Learning a binding site one mutation at a time

Target, the [ribosomal protein uS5]-alanine N-acetyltransferase from bacteria: MSEPLVLQTARCTLRQPTRDDAGAVAAFYVRNRDFHAPFEPRRPESYYEETYWQGQLEVNNREFVEGRSCRFFLFEKQCAKVIGTANFTGIMRLAMQACYLGYSLDQDYQGRGLMSEALKTMIDYAFSPTGMNLHRIMANHLPDNRRSETLLKKLGFEVEGYAREYLMIDGRWRDHVLTALTNRNWQPAQVD

Starting binder, a minibinder of 81 residues: DSTVEMTLSKRQFERMMKRVLNTGIISEEEKEDILEEAEDLLDDDSDDDDDELRVKLSDKIKMIVRKKPKDGRYRVKIYFR

This is the structural model for those sequences.
């Protein structure tokens, strides 16, 4: 049976929501729909309904147990309000030892360093032998997404390339800047 | 500063300790002490509820492990500076 994984920072808790959190998750997406739309793929209308999340959170948990992704939601400390997401996806082992990073933050929580604080903890966990022991994290952003560009540089991500028409975002095929962070202390402690 | 918490089965804890001891971030002298303490914590015949393993992985990373009595699981807390 899967055991809970919780990351604590000074100001927020990163955890994997359960079925009981579906309302708070849906509310996060509803509050931020217009703010996030220019930076994300279009979502079906069901994405903004609690019932969708009741099922989808169980799917996310199965993917975590299977080692394919690790999808955190950011909660304010001492309450159930969701204020962001931070996800490792496409977890690859063997020769790759890598994953992709994606994240989003509530529009009213911008400019306070909260996502930087959260992602630093996630990176520590991802690179630690006591955590995921990954070698590399990849993060891609729209060329004009200055918030992501600044954040990833601050965390030490380096540009590795440019992908033309990488994703359909807000009705258009959009280019992305390809970045990555490498674990220079990675060791072949292979037991998983 | 931040923390990570998890609860591991005996097998999961053993696997984590193997990763930690094989990383090269711990000196060979420290490995022997840590291994002995981990083996004591894994001992099924111990009934001391206050037993814990404390490992300083680096200047920036500390780990504390406690065996949960009765259910045989291991509570792990990792502190990152």
């Amino acid at each position: 049976m899967s055991e809970p994984l919780v990351l604590q920072t000074a100001r927020c808790t990163l955890r994997q929501p359960t079925r009981d959190d579906a309302g708070a998750v849906a509310a996060f997406y509803v509050r931020n729909r217009d703010f996030h739309a220019p930076f994300e793929p279009r979502r079906p209308e069901s994405y903004y309904e609690e019932t969708y999340w009741q099922g989808q959170l169980e799917v996310n948990n199965r993917e975590f147990v299977e080692g394919r992704s690790c999808r955190f939601f950011l909660f304010e400390k001492q309450c159930a309000k969701v204020i962001g997401t931070a996800n490792f996806t496409g977890i690859m082992r063997l020769a790759m030892q890598a994953c992709y990073l994606g994240y989003s933050l509530d529009q009213d929580y911008q400019g306070r360093g909260l996502m930087s604080e959260a992602l630093k903890t996630m990176i520590d966990y991802a690179f630690s032998p006591t955590g995921m022991n990954l070698h590399r994290i990849m993060a891609n952003h729209l060329p004009d997404n200055r918030r992501s560009e600044t954040l990833l540089k601050k965390l030490g991500f380096e540009v590795e390339g440019y992908a033309r028409e990488y994703l359909m975002i807000d009705g258009r095929w959009r280019d992305h800047v390809l970045t990555a962070l490498t674990n220079r202390n990675w060791q072949p402690a292979q037991v998983d | 500063d931040s923390t990570v918490e998890m609860t591991l089965s005996k097998r999961q804890f053993e696997r984590m300790m193997k990763r930690v001891l094989n990383t090269g971030i711990i000196s060979e002298e420290e490995k022997e002490d840590i291994l002995e303490e981990a083996e004591d914590l894994l001992d099924d015949d111990s009934d001391d509820d206050d037993d814990e393993l404390r490992v300083k992985l680096s200047d920036k990373i500390k780990m504390i492990v406690r065996k949960k009595p009765k259910d045989g699981r291991y509570r792990v807390k990792i502190y990152f500076r």

The target is an enzyme that acetylates the N-terminal alanine of a ribosomal protein. The site combines its first residues, Met1 to Ala10, with a helix carrying Thr121, Asp124 and Tyr125, a loop from Ser128 to Asn133, and the tail from Gln187 to Val191.

The binder meets this surface mainly with its first strand, first helix and last strand. In the first strand, Thr3 and Glu5 form backbone-to-backbone hydrogen bonds with the target's Gln8 and Val6, while Val4 lies against Leu7 and Tyr125. In the helix, Arg19 hydrogen-bonds to the backbone of target Pro129 and forms a salt bridge with Asp192. In the last strand, Arg73 pairs with target Glu3, Ile78 rests on Thr130, and Phe80 covers Asp124 and Ser128.

Both the structures and the outcomes below come from a computer model, not from measurement, and real binding may differ. Each design is compared with the parent, the best design so far.

1. Would Met6 to Glu with Arg73 to Phe give a better binder than the starting design? No, a far worse one is predicted, so the parent stays. Met6, in the first strand, sits near the target's Pro4, Leu5, Tyr125 and Thr130, and Arg73 pairs with Glu3. The model cannot place the new side chains reliably. Phe73 cannot replace the lost salt bridge, and a charge at position 6 may also hurt; the pair does not separate the two effects.

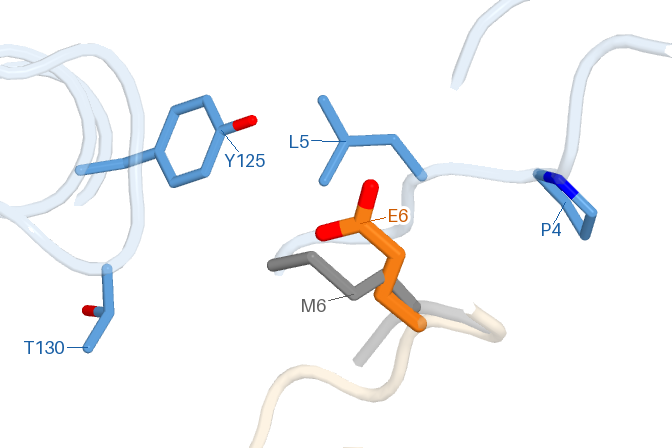
Met6 to Glu, laid onto the earlier design's pose, with the target's Pro4, Leu5, Tyr125 and Thr130; old side chain gray, new one orange, target residues blue. In every panel, a dashed line is a polar contact in that particular model; the discussion ignores those that don't recur across predictions.

2. How does the design with Ser2 to Leu, Arg19 to Val and Phe80 to Arg bind compared with the parent? Much more weakly, by prediction, and the parent is kept. Ser2 hydrogen-bonds to target Thr121, Arg19 reaches Pro129 and Asp192, and Phe80 covers Asp124 and Ser128. No reliable pose emerges for the variant. Valine at 19 has neither charge nor hydrogen-bonding group to replace arginine's, a likely part of the loss, though the three mutations are not separated.

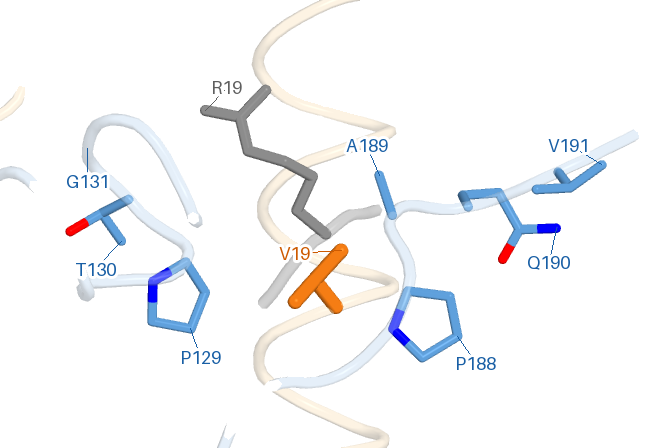
Arg19 to Val, with the target's Pro129, Thr130, Gly131, Pro188, Ala189, Gln190 and Val191.

3. Is binding diminished by Leu57 to Phe? Yes, it is predicted to be weaker, and the parent stands. Leu57, in the second strand, only grazes the target's Thr130, and the position of Phe57 is uncertain. The larger aromatic ring may fit poorly, but the contacts do not settle the matter.

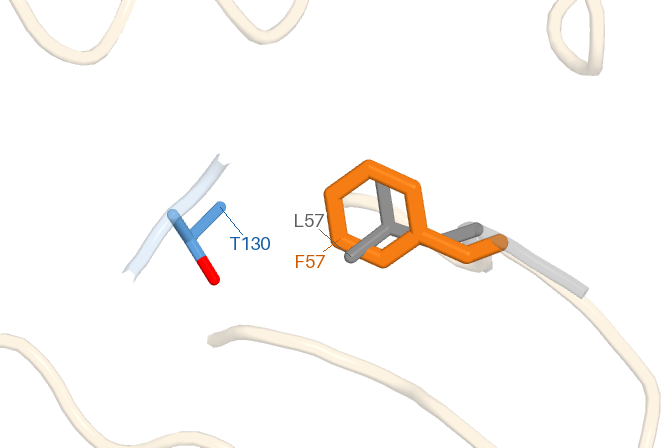
Leu57 to Phe, with the target's Thr130.

4. What outcome should we expect from Met6 to Gln, at a position already met? A likely improvement on the parent, so this design becomes the new parent. Met6 makes only slight contacts, whereas Gln6 rests against target Leu5 and hydrogen-bonds to Tyr125. On the helix, Arg19 also gains contact with Asn133. A polar but uncharged side chain seems to suit this mixed patch.

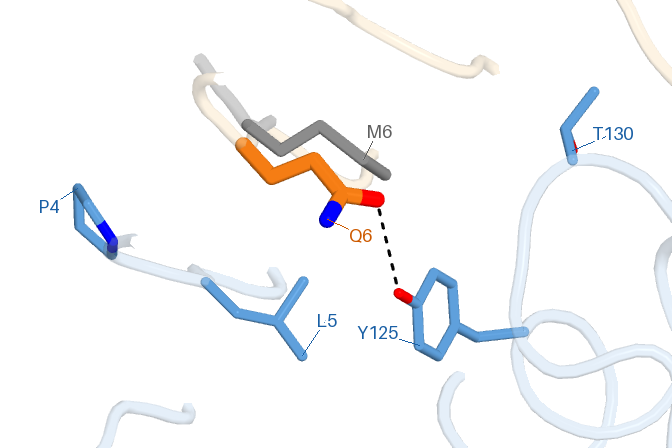
Met6 to Gln, with the target's Pro4, Leu5, Tyr125 and Thr130.

5. Is Leu8 to Lys, two residues further along the strand, harmful or helpful? Harmful, and strongly so by prediction; the parent remains. Neither side chain has a lasting contact with the target, yet others lose theirs: Gln6 with Tyr125, Lys18 with Val191 and Arg19 with Asn133. Replacing a greasy residue with a charged one may disturb the binder itself, an indirect effect the contacts can only suggest.

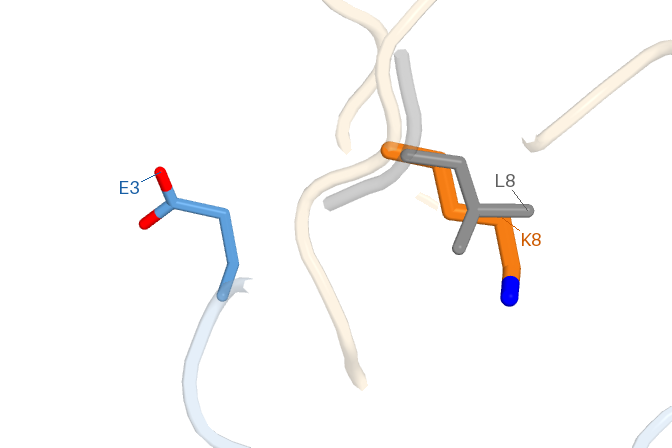
Leu8 to Lys, with the target's Glu3.

6. How does Glu5 to Thr change binding? It strengthens it, according to the model, and the mutation is carried forward. The backbone of residue 5 keeps its hydrogen bond with the backbone of target Val6, while Lys18 loses its contact with Val191. Removing a negative charge may help, but the listed contacts do not show how.

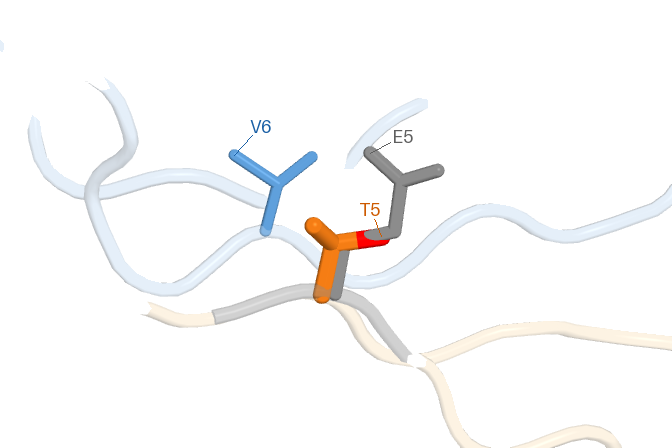
Glu5 to Thr, with the target's Val6.

7. Would Asp71 to Ser make a better binder than the parent? No, an equivalent one is predicted, and the parent is unchanged. Residue 71 lies in a loop and has no lasting contact with the target either before or after. Losing its charge there appears to matter little.

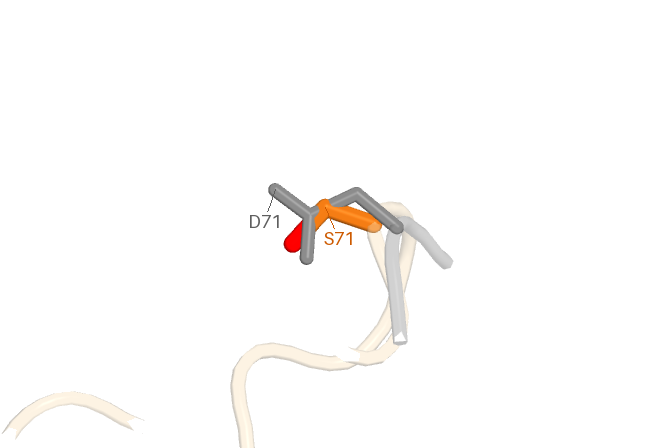
Asp71 to Ser, with no target residue close enough to be drawn.

8. How does the Asn22 to Ala design bind beside the parent? About equally well, the model predicts, so the parent stays. Position 22 is on the helix, facing the target's tail. Asn22 lies against Gln190; the smaller Ala22 settles against Ala189 instead. One modest contact replaces another, which fits the level result.

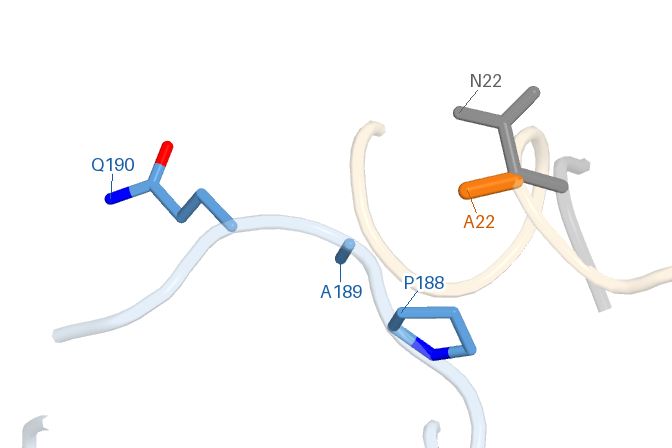
Asn22 to Ala, with the target's Pro188, Ala189 and Gln190.

9. Is binding diminished when Asn22 to Ala is joined by Thr23 to Ala? No, it is predicted to be enhanced, and both mutations enter the new parent. Ala23 still rests on target Pro129, as Thr23 did, while Ala22 only grazes the tail. Arg15 now touches Val191, and Arg19 regains its salt bridge with Asp192 and its contact with Pro129. In exchange, Gln6 loses its hydrogen bond to Tyr125, and Leu57 and Met63 leave Thr130. Since Ala22 alone was level, the gain appears to need Ala23, by itself or in the pair; its smaller, nonpolar side chain may suit Pro129.

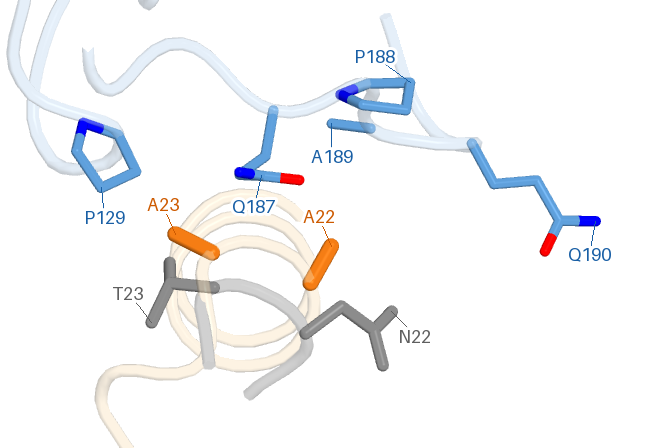
Thr23 to Ala and Asn22 to Ala, with the target's Pro129, Gln187, Pro188, Ala189 and Gln190.

10. What should we expect from Ile25 to Gln together with Ile78 to Val? Something comparable to the parent, which is retained. Gln25, in the loop after the helix, gives up target Pro129 and just reaches Asn185. Val78, in the last strand, still rests on Thr130. Leu57 and Met63 regain Thr130, while Arg15 loses Val191 and Ala23 loses Pro129. These exchanges may roughly cancel in the prediction.

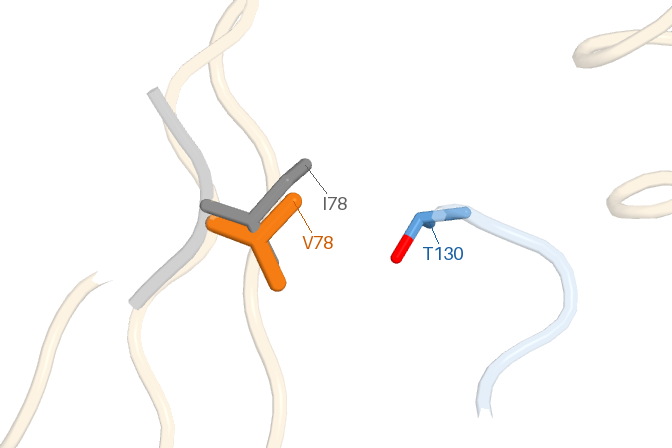
Ile78 to Val, with the target's Thr130.

11. Are Ser2 to Gly, Ile61 to Phe and Lys68 to Ser harmful or helpful together? Neither, apparently: predicted binding is about the same, and the parent holds. Gly2 loses the hydrogen bond to target Thr121 and keeps only slight contact with it and Gln8. Phe61 shifts from grazing Ser128 to grazing Thr130, and Ser68 no longer reaches Glu3. The Thr121 bond seems dispensable in this combination, although another mutation could be hiding a cost.

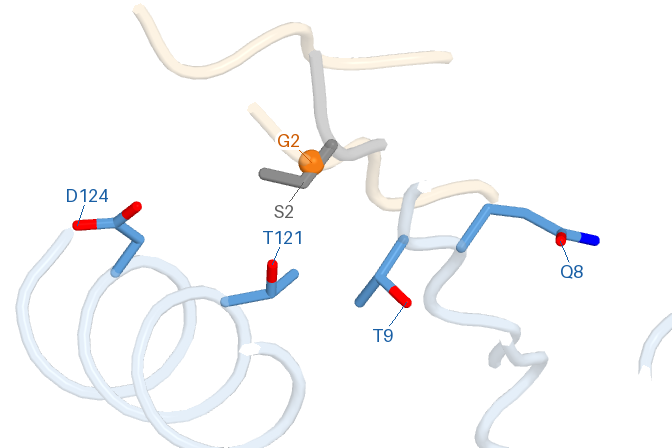
Ser2 to Gly, with the target's Gln8, Thr9, Thr121 and Asp124.

12. What does Ile78 to Gln do to binding? It erodes it, by prediction, and the parent is kept. Gln78 still lies against target Thr130 and even adds a hydrogen bond to it, while Arg15 loses Val191. The extra bond evidently does not pay its way in the model; a polar side chain may be costly where isoleucine's greasy one sits.

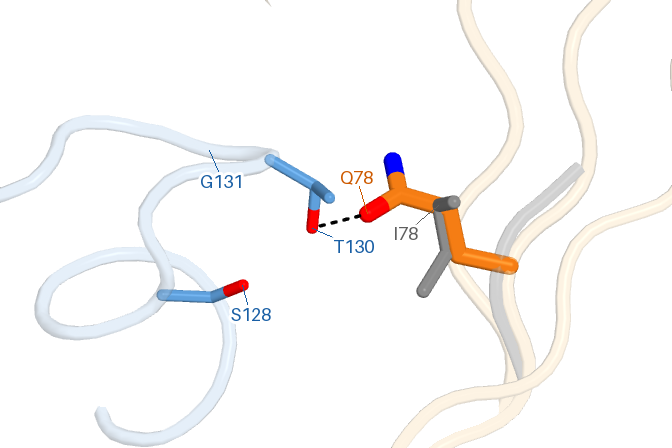
Ile78 to Gln, with the target's Ser128, Thr130 and Gly131.

13. Would Arg15 to Leu, Ala23 to Ser and Ile25 to Lys yield a better binder? No, a worse one is predicted, and the parent stays. Leu15 loses target Val191, Lys25 only skims Pro129 and Asn185, and Arg19 loses its salt bridge with Asp192. Ser23 keeps Pro129, Gln6 regains Tyr125, and Val20 and Leu57 gain contacts with Thr130 and Pro129. The lost charge pairing may contribute, but no single mutation can be blamed.

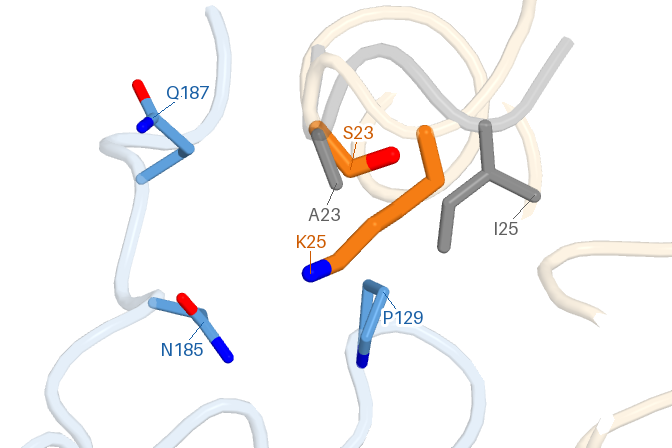
Ala23 to Ser and Ile25 to Lys, with the target's Pro129, Asn185 and Gln187.

14. How does the design with Thr3 to Asn, Arg15 to Val and Arg73 to Leu bind compared with the parent? Just about as the parent does, in the model, so nothing is carried forward. Asn3 keeps the backbone pairing with target Gln8 and also rests against it; Val15 still touches Val191. Position 73 has no lasting contact in this parent or in the variant. Arg19 loses its hydrogen bond to Pro129's backbone and sits near the like-charged Arg93, a possible offset to the gain at position 3.

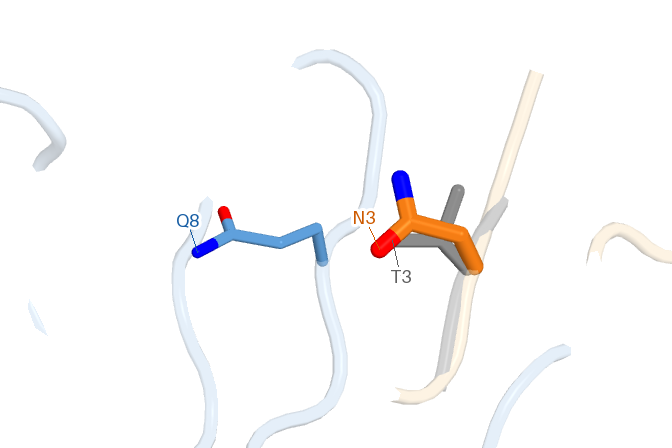
Thr3 to Asn, with the target's Gln8.

15. Is binding diminished by Ala22 to Ser? No, it is predicted to be essentially undiminished, and the parent remains. Ser22 skims the target's Gln187, Pro188 and Ala189 as alanine does, and also Gln190. Arg19 loses its salt bridge with Asp192, yet the overall prediction hardly moves. The two side chains are both small, which may be why the swap is tolerated.

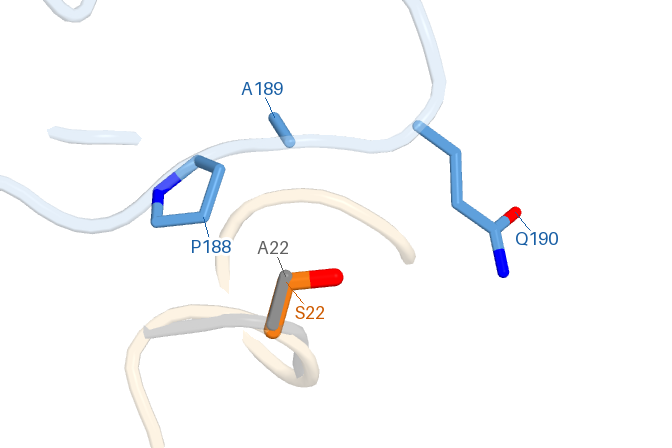
Ala22 to Ser, with the target's Pro188, Ala189 and Gln190.

16. What is the expected outcome of Ser2 to Gly, Thr7 to Val and Lys18 to Arg? A likely improvement on the parent, and all three mutations are carried forward. Gly2 again gives up its hydrogen bond to target Thr121. Val7 rests against Glu3, Arg18 lies against Val191, and Phe80 adds Tyr125, while Arg19 loses its salt bridge with Asp192. The fuller contacts at 7 and 18 may outweigh the losses, but the trio leaves the credit shared.

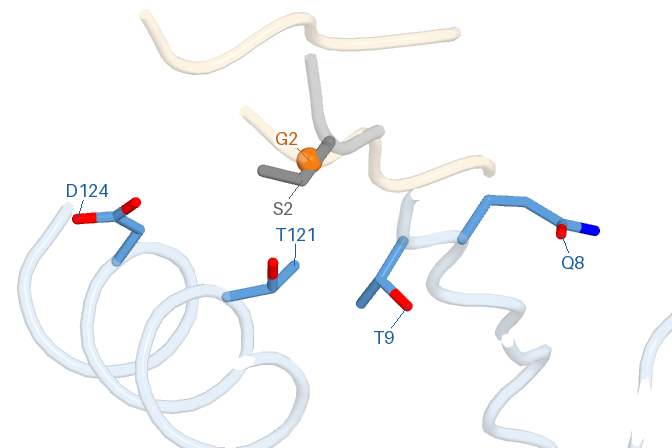
Ser2 to Gly, with the target's Gln8, Thr9, Thr121 and Asp124.

This last design is the best overall, and its predicted binding is far better than the starting design's. It carries Ser2 to Gly, Glu5 to Thr, Met6 to Gln, Thr7 to Val, Lys18 to Arg, Asn22 to Ala and Thr23 to Ala.

Final binder: DGTVTQVLSKRQFERMMRRVLAAGIISEEEKEDILEEAEDLLDDDSDDDDDELRVKLSDKIKMIVRKKPKDGRYRVKIYFR

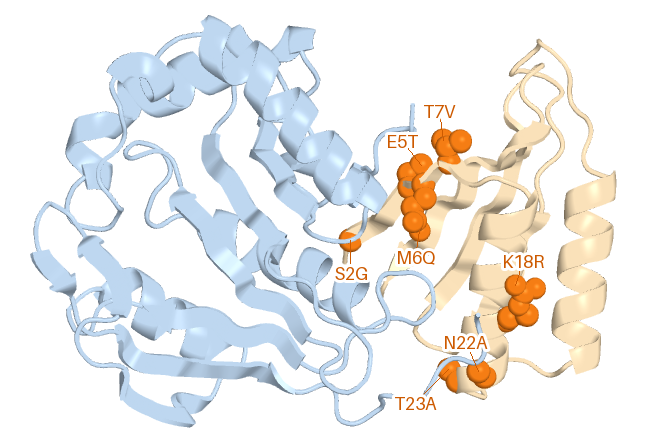
The whole final complex, target pale blue and binder pale orange, with the side chains that differ from the start shown as orange spheres.

What does this target want from a binder? The predictions favor a first strand whose residues 3 and 5 pair through their backbones with the target's Gln8 and Val6, with nonpolar Val4 against Leu7 and Tyr125. Position 6 favors glutamine, polar but uncharged, over methionine; glutamate fared badly, though only alongside another mutation. Leu8 is best left greasy, even though it does not touch the target.

On the helix, small residues suit positions 22 and 23, near the tail and Pro129. Arg19 is worth keeping for its hydrogen bonds to the loop's backbone, but its salt bridge with Asp192 comes and goes without deciding the outcome. Valine at 7 and arginine at 18 look promising, with the doubt that they arrived together.

In the last strand, position 78 favors a nonpolar side chain against Thr130, and Phe80 covers Asp124, Tyr125 and Ser128. The patterns to avoid are a polar residue at 78, a charge at 8 and a bulkier ring at 57. A new hydrogen bond is no guarantee of tighter predicted binding, and a lost one is not always a penalty.